Client: What is the starting design, and how does it sit on its target?

Consultant: It is an 84-residue minibinder against an HPt domain-containing protein from Elstera. All structures and changes in binding here are computed, with none measured.

Target: MQATALEARDQRSFGRRTLLDTNQLSELRNILSPCDLRKLIGDVIGVVQQCTRAIRSTRGRATADTLRNAYDLYGTAASFGLMPLASAAERVVSTAKTGDGPQPLSVQARELVSVGETTVEALLVWIDQAAPEKAA

Starting binder: MVKEIKRIFKYLGDMSAEREAKLALKILSMLVKRKAKYNDKEVKEFKKVAKKLRKRLKKRKDEFDDEDKKKIEEGFDEIDEILK

The two are predicted to dock like this:
């Protein structure tokens, strides 16, 4: 069975530049030293991780904490070109504010956490390639 | 270059005051310390961004304790001095 062809199609429709806008991140790389870039991306990762952990702990309930952390995820993700994360965060914000949405808030919150975690993994891979710690 | 940086700062306002302040000052400080790489137009745009960010954080002053307010003002004063 050739599962690779189906996975390759999914990668082409979704995966190539899906989690990260590498053009935007590369612009920062061109401006910042490798050390400063690592510090900045580390802080971005930290914010994403803090927010996804907080949202997970609310168990998808429409609390002030859920809304606040989803807003923080949106602002961070949009600022750094993490567009699937930004979109997932925006959906959670909209549903938490209105009480209405195409999916239950708990489902959207789980999706947001999952996208956040995969985005962190992508950022870690990207930063190791973009600003290797072996400078000297 | 300046366009992508302005996009980042635009969206930072959509987060908690503490996170906005930390990231905005960190990013802006890192960028302006490399001023020699910018033309006069770009320096002018960074001045506008710094002014806008400072004003936005001032409107959120009640979300900061006095120590953080002082750090924020000192950070922007340093940025303004670099950009002169």
């Amino acid at each position: 069975m050739q599962a690779t062809a189906l996975e390759a199609r999914d990668q082409r429709s979704f995966g190539r530049r899906t989690l990260l806008d590498t053009n935007q991140l590369s612009e920062l790389r061109n401006i910042l030293s490798p050390c400063d870039l690592r510090k900045l991306i580390g802080d971005v990762i930290g914010v994403v991780q803090q927010c996804t952990r907080a949202i997970r702990s609310t168990r998808g309930r429409a609390t002030a904490d859920t809304l606040r952390n989803a807003y923080d995820l949106y602002g961070t993700a949009a600022s750094f070109g993490l567009m699937p994360l930004a979109s997932a965060a925006e959906r959670v914000v909209s549903t938490a504010k209105t009480g209405d949405g195409p999916q239950p808030l708990s489902v959207q919150a789980r999706e947001l956490v999952s996208v956040g975690e995969t985005t962190v993994e992508a950022l870690l891979v990207w930063i190791d390639q973009a600003a290797p710690e072996k400078a000297a | 270059m300046v366009k992508e940086i302005k996009r980042i700062f635009k969206y930072l306002g959509d987060m908690s005051a503490e996170r906005e302040a930390k990231l905005a000052l960190k990013i802006l400080s890192m960028l302006v310390k490399r001023k020699a790489k910018y033309n006069d137009k770009e320096v002018k745009e960074f001045k506008k961004v710094a002014k806008k960010l400072r004003k936005r954080l001032k409107k959120r002053k009640d979300e900061f304790d006095d120590e953080d307010k002082k750090k924020i003002e000192e950070g922007f004063d340093e940025i303004d001095e670099i950009l002169k």

The binder's first helix runs along the target's Q24, E27, L28 and S79. Its loop residue M15 rests on the target's D72, G75 and T76, and its second helix reaches from the target's Q50 past D43 and L40 to I31. Each candidate is compared with the baseline, the best design so far.

Client: What does E4L do?

Consultant: It is predicted to be beneficial. In the first helix, the glutamate lies against the target's E27, while leucine also reaches Q24 and L28. Replacing an acid beside another acid with a nonpolar group probably helps. This becomes the baseline.

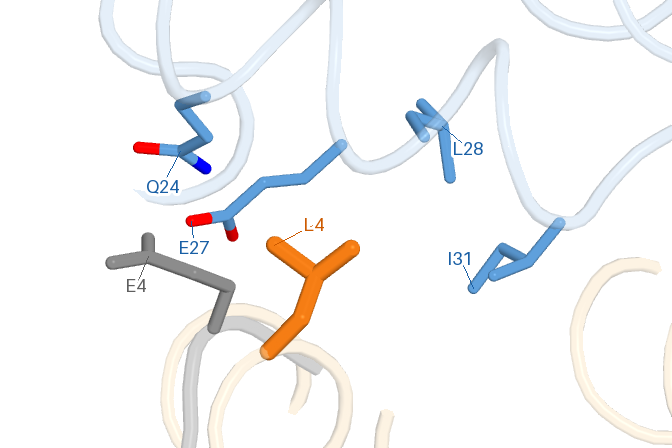
E4L beside the target's Q24, E27, L28 and I31, with the old side chain gray, the new one orange and target residues blue. Only one of the repeated predictions is pictured each time, with dashes for its possible hydrogen bonds; a bond that most other predictions lack is treated as absent in the text.

Client: And M30K, in the second helix?

Consultant: Predicted binding is sharply reduced. Methionine lies against the target's L32 and D36, but the lysine candidate cannot be placed reliably. Despite the nearby acid, a charge may be too costly in this partly nonpolar spot.

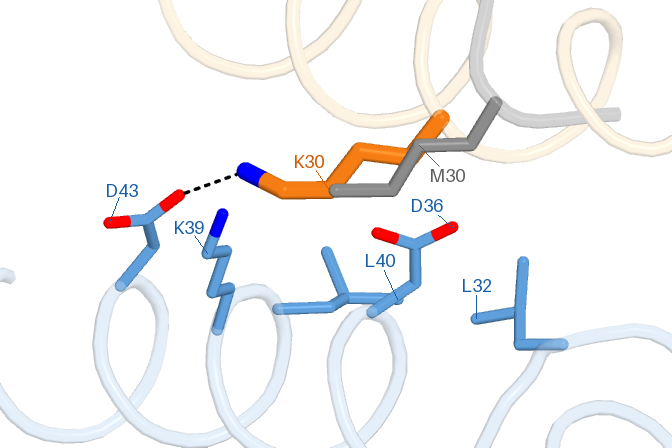
M30K with the target's L32, D36, K39, L40 and D43.

Client: What about I27T?

Consultant: Predicted binding is improved, so threonine stays. Both side chains touch the target's L40 from the second helix. The smaller one may let the binder settle differently, since contacts shift elsewhere, but the local packing does not explain the gain.

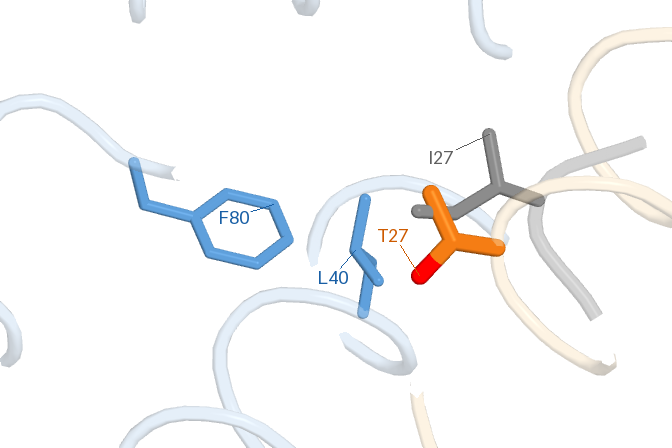
I27T near the target's L40 and F80.

Client: How does M1W fare?

Consultant: It is predicted to be strongly deleterious. Either residue at the binder's tip meets the target's I31, but with tryptophan the binder's distant R19 loses its hydrogen bond to the target's Q50. The bulky ring may shift the whole binder.

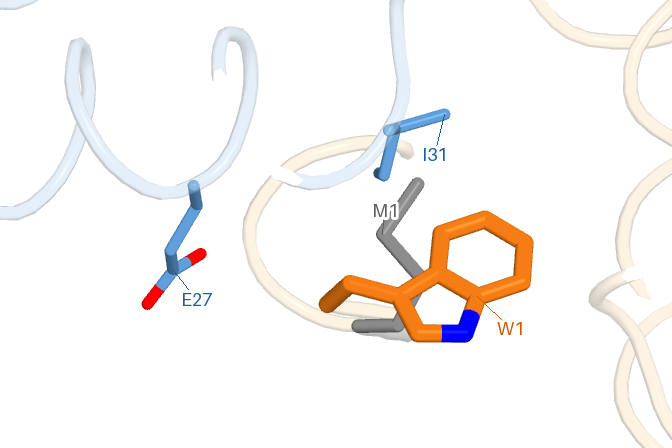
M1W beside the target's E27 and I31.

Client: What happens with the binder's L31V?

Consultant: Predicted binding is greatly reduced. This second-helix leucine touches the target's L32, whereas valine touches its I31 instead, and the binder's R19 again loses the target's Q50. A shorter side chain branched near the backbone seems to fit poorly.

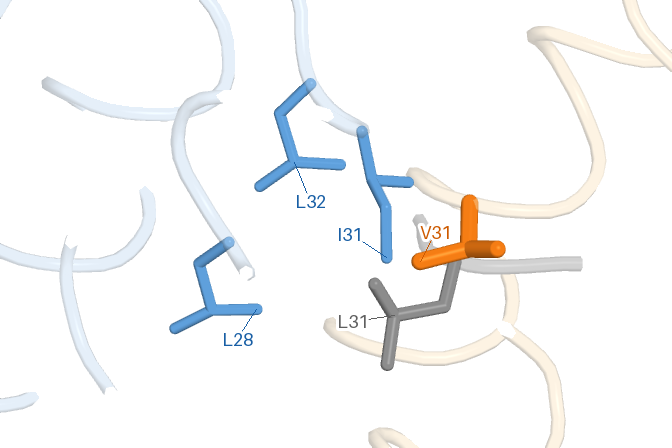
The binder's L31V with the target's L28, I31 and L32.

Client: And D14Y together with L23F?

Consultant: The pair is predicted to be beneficial and is carried forward. On the first helix, aspartate only grazes the target's Y71 and D72, while tyrosine lies against Y71 and Y74. On the second, phenylalanine extends leucine's contact with the target's F80 to L40, D43, V44 and V47. Either could account for the gain.

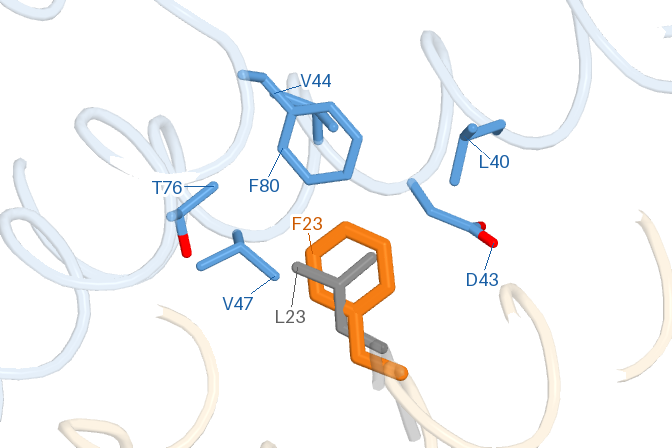
L23F among the target's L40, D43, V44, V47, T76 and F80.

Client: What about R7K, Y11N and D40K?

Consultant: Predicted binding is improved, and the set joins the baseline. In the first helix, lysine keeps arginine's hydrogen bond to the target's Q24 but drops the one to the A78 backbone. Asparagine retains tyrosine's contact with the target's A78 and S79, though not Y74. Position 40, in the third helix, has no lasting target contact either way. These contacts do not explain the gain, and no single substitution can be credited.

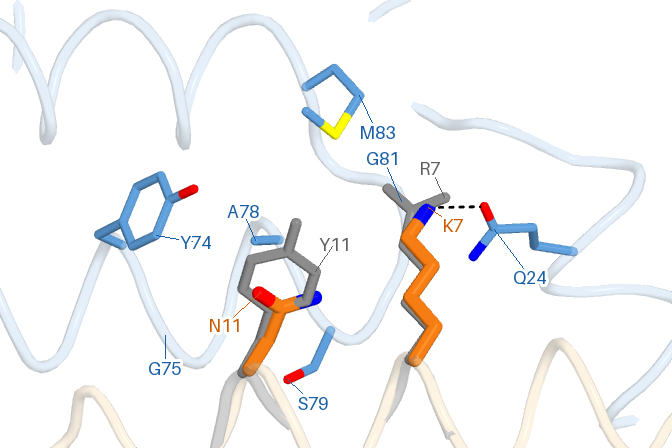
R7K and Y11N near the target's Q24, Y74, A78 and S79.

Client: What does F23L do?

Consultant: It is predicted to be beneficial, so leucine returns to the baseline. Phenylalanine presses against the target's L40, D43, V44 and F80, while leucine only brushes this area. The ring may crowd the interface, which suggests that D14Y drove the earlier pair's gain.

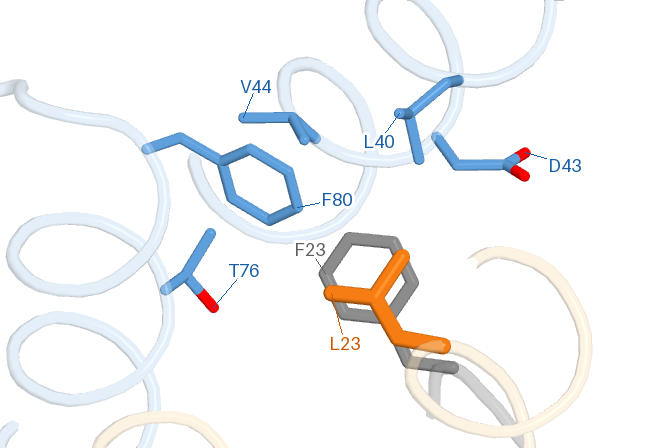
F23L with the target's L40, D43, V44, T76 and F80.

Client: How about R19Y, in the second helix?

Consultant: Predicted binding is reduced. Arginine forms a salt bridge with the target's D72 and hydrogen bonds to Q50 and N69. Tyrosine keeps the Q50 bond and touches V47 and D72, but loses the N69 bond and the charge pairing, which is the likely cost.

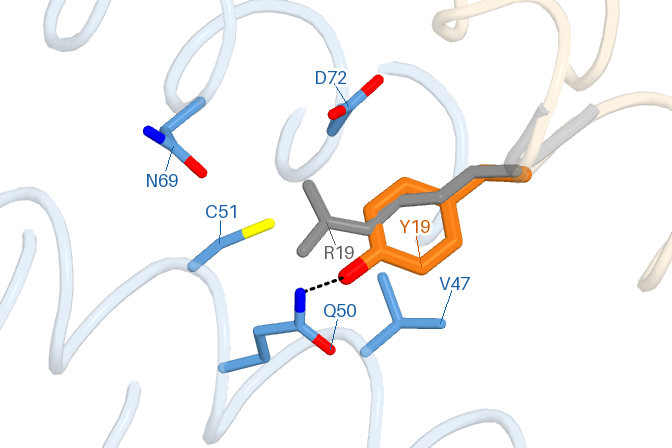
R19Y near the target's V47, Q50, N69 and D72.

Client: And the binder's N11F, Y14L and L31I together?

Consultant: This candidate is predicted to be strongly deleterious. Phenylalanine adds the target's Y74 to asparagine's contacts, and leucine at 14 still touches Y74. Isoleucine at 31 keeps the target's I31 but loses L32. That echoes the valine result, though the cause is not isolated.

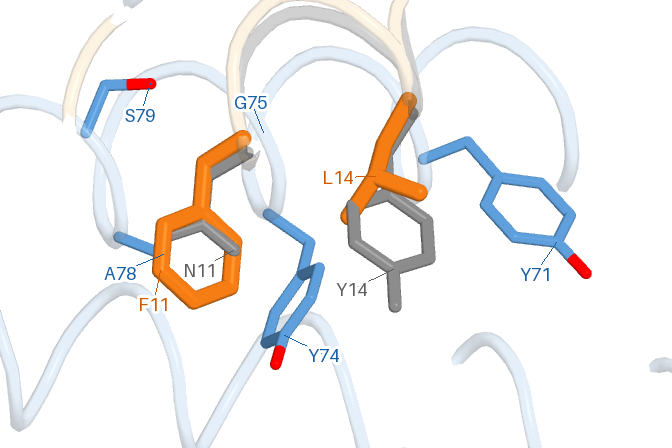
N11F and Y14L beside the target's Y71, Y74, A78 and S79.

Client: What about L4E with Y14D?

Consultant: Predicted binding is reduced. Glutamate at 4 gives up the target's Q24 and L28, touching N23 and E27, while aspartate at 14 still meets Y74. Restoring these acids fits the earlier preference for uncharged side chains, but their shares of the loss are unknown.

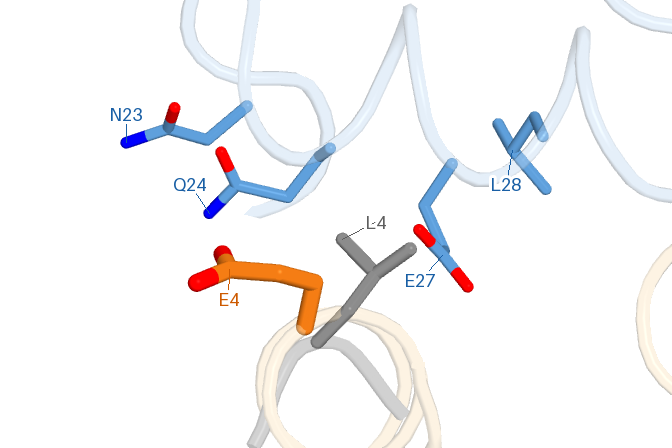
L4E with the target's N23, Q24, E27 and L28.

Client: How does I8F do, in the first helix?

Consultant: It is predicted to be highly deleterious. Both residues touch the target's S79 and F80 and keep a backbone hydrogen bond to S79. However, the binder's L4 loses the target's L28, and its K7 loses Q24, so the ring may wedge the helix away.

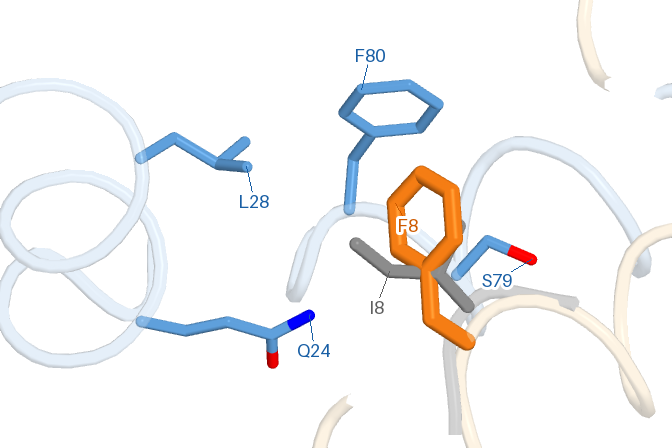
I8F among the target's Q24, L28, S79 and F80.

Client: And R19L with R34K?

Consultant: Together they are predicted to be deleterious. Leucine touches the target's V47 and D72 but forms none of arginine's polar bonds. Lysine at 34, further along the second helix, still touches the target's I31 but loses the hydrogen bond to its backbone. Either loss could matter.

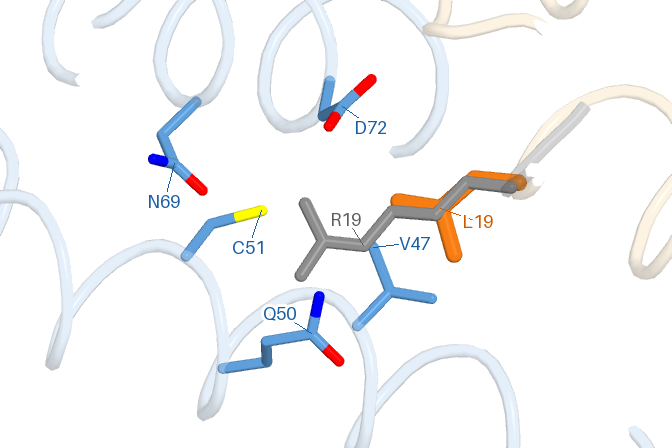
R19L near the target's V47, Q50, N69 and D72.

Client: What does K26L do?

Consultant: Predicted binding is essentially unchanged, and the baseline keeps lysine. This second-helix residue gives up a salt bridge to the target's D43, while leucine rests against K39 and D43. The added packing may offset the loss, or the bridge may contribute little.

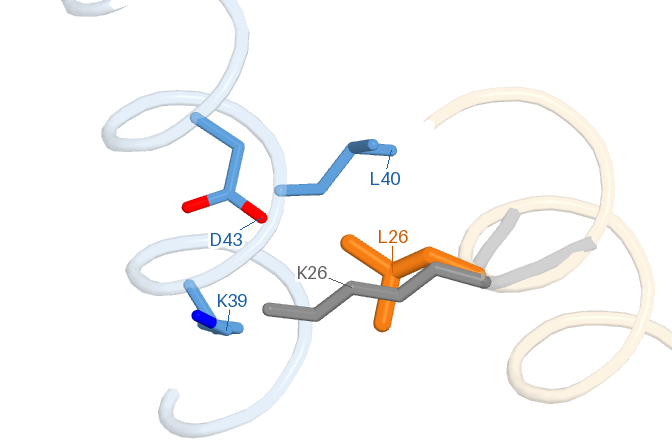
K26L beside the target's K39, L40 and D43.

Client: What about L12Q?

Consultant: Predicted binding is greatly reduced. Leucine, in the first helix, sits against the target's S79 with a backbone hydrogen bond. Glutamine also hydrogen bonds to S79, but the packing there disappears, including that of the binder's I8 and N11. Close nonpolar contact seems to matter even against a serine.

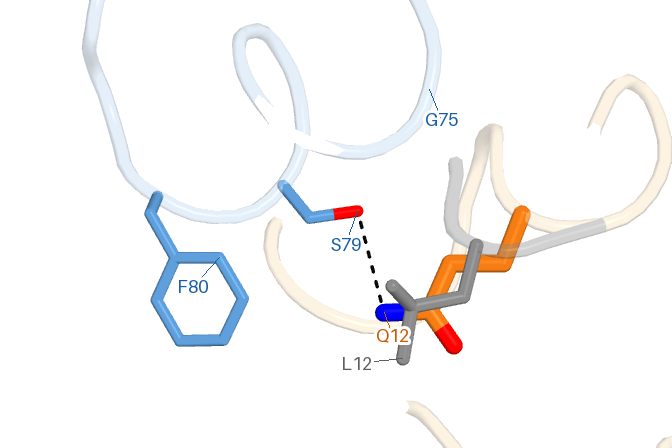
L12Q with the target's G75, S79 and F80.

Client: And Y14F?

Consultant: It is predicted to be neutral, so tyrosine stays. Both rings lie against the target's Y74, suggesting that the hydroxyl adds little.

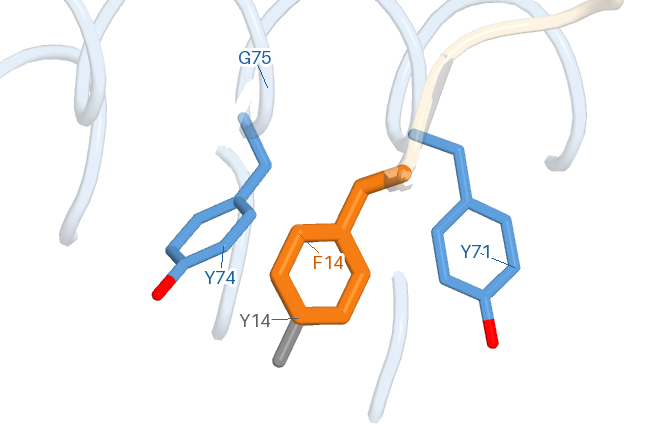
Y14F near the target's Y71, Y74 and G75.

Client: How do I8N, Y14R and R19Y fare together?

Consultant: The combination is predicted to be strongly deleterious. It replaces side chains that meet the target's S79, F80, Y74 and D72, and no reliable bound arrangement emerges, so the new contacts are unknown. R19Y alone has a smaller predicted cost, suggesting that at least one of the others adds to the loss.

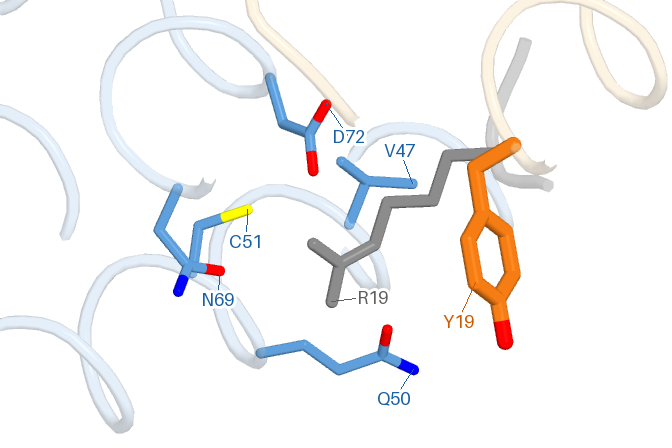
R19Y, with the candidate laid onto the earlier design's pose, near the target's V47, Q50, N69 and D72.

Client: Which design is best overall?

Consultant: It is the baseline reached with F23L, carrying E4L, R7K, Y11N, D14Y, I27T and D40K. Its predicted binding is much improved over the start, and its interface is modelled with confidence.

Final binder: MVKLIKKIFKNLGYMSAEREAKLALKTLSMLVKRKAKYNKKEVKEFKKVAKKLRKRLKKRKDEFDDEDKKKIEEGFDEIDEILK

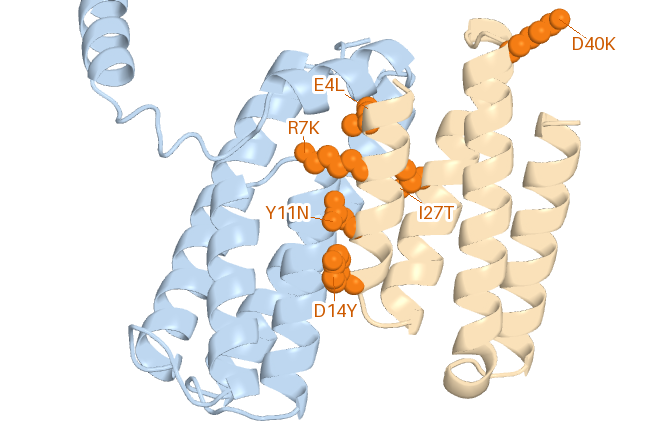
The whole final complex, with the target pale blue, the binder pale orange and side chains that differ from the start as orange spheres.

Client: So what does this target want from a binder?

Consultant: The predictions favor nonpolar side chains of moderate size: leucine at binder position 4 by the target's L28, isoleucine at 8 and leucine at 12 by its S79 and F80, and methionine at 30 and leucine at 31 around its L40, L32 and I31. They favor arginine at 19 for the target's D72, Q50 and N69, and probably an aromatic ring at 14 against its Y74. Threonine suits position 27, while 26 accepts lysine or leucine.

They disfavor large rings at binder positions 1, 8 and 23, an acid at 4, glutamine at 12, lysine at 30, and valine or possibly isoleucine at 31. A close fit appears to count for more than added bulk.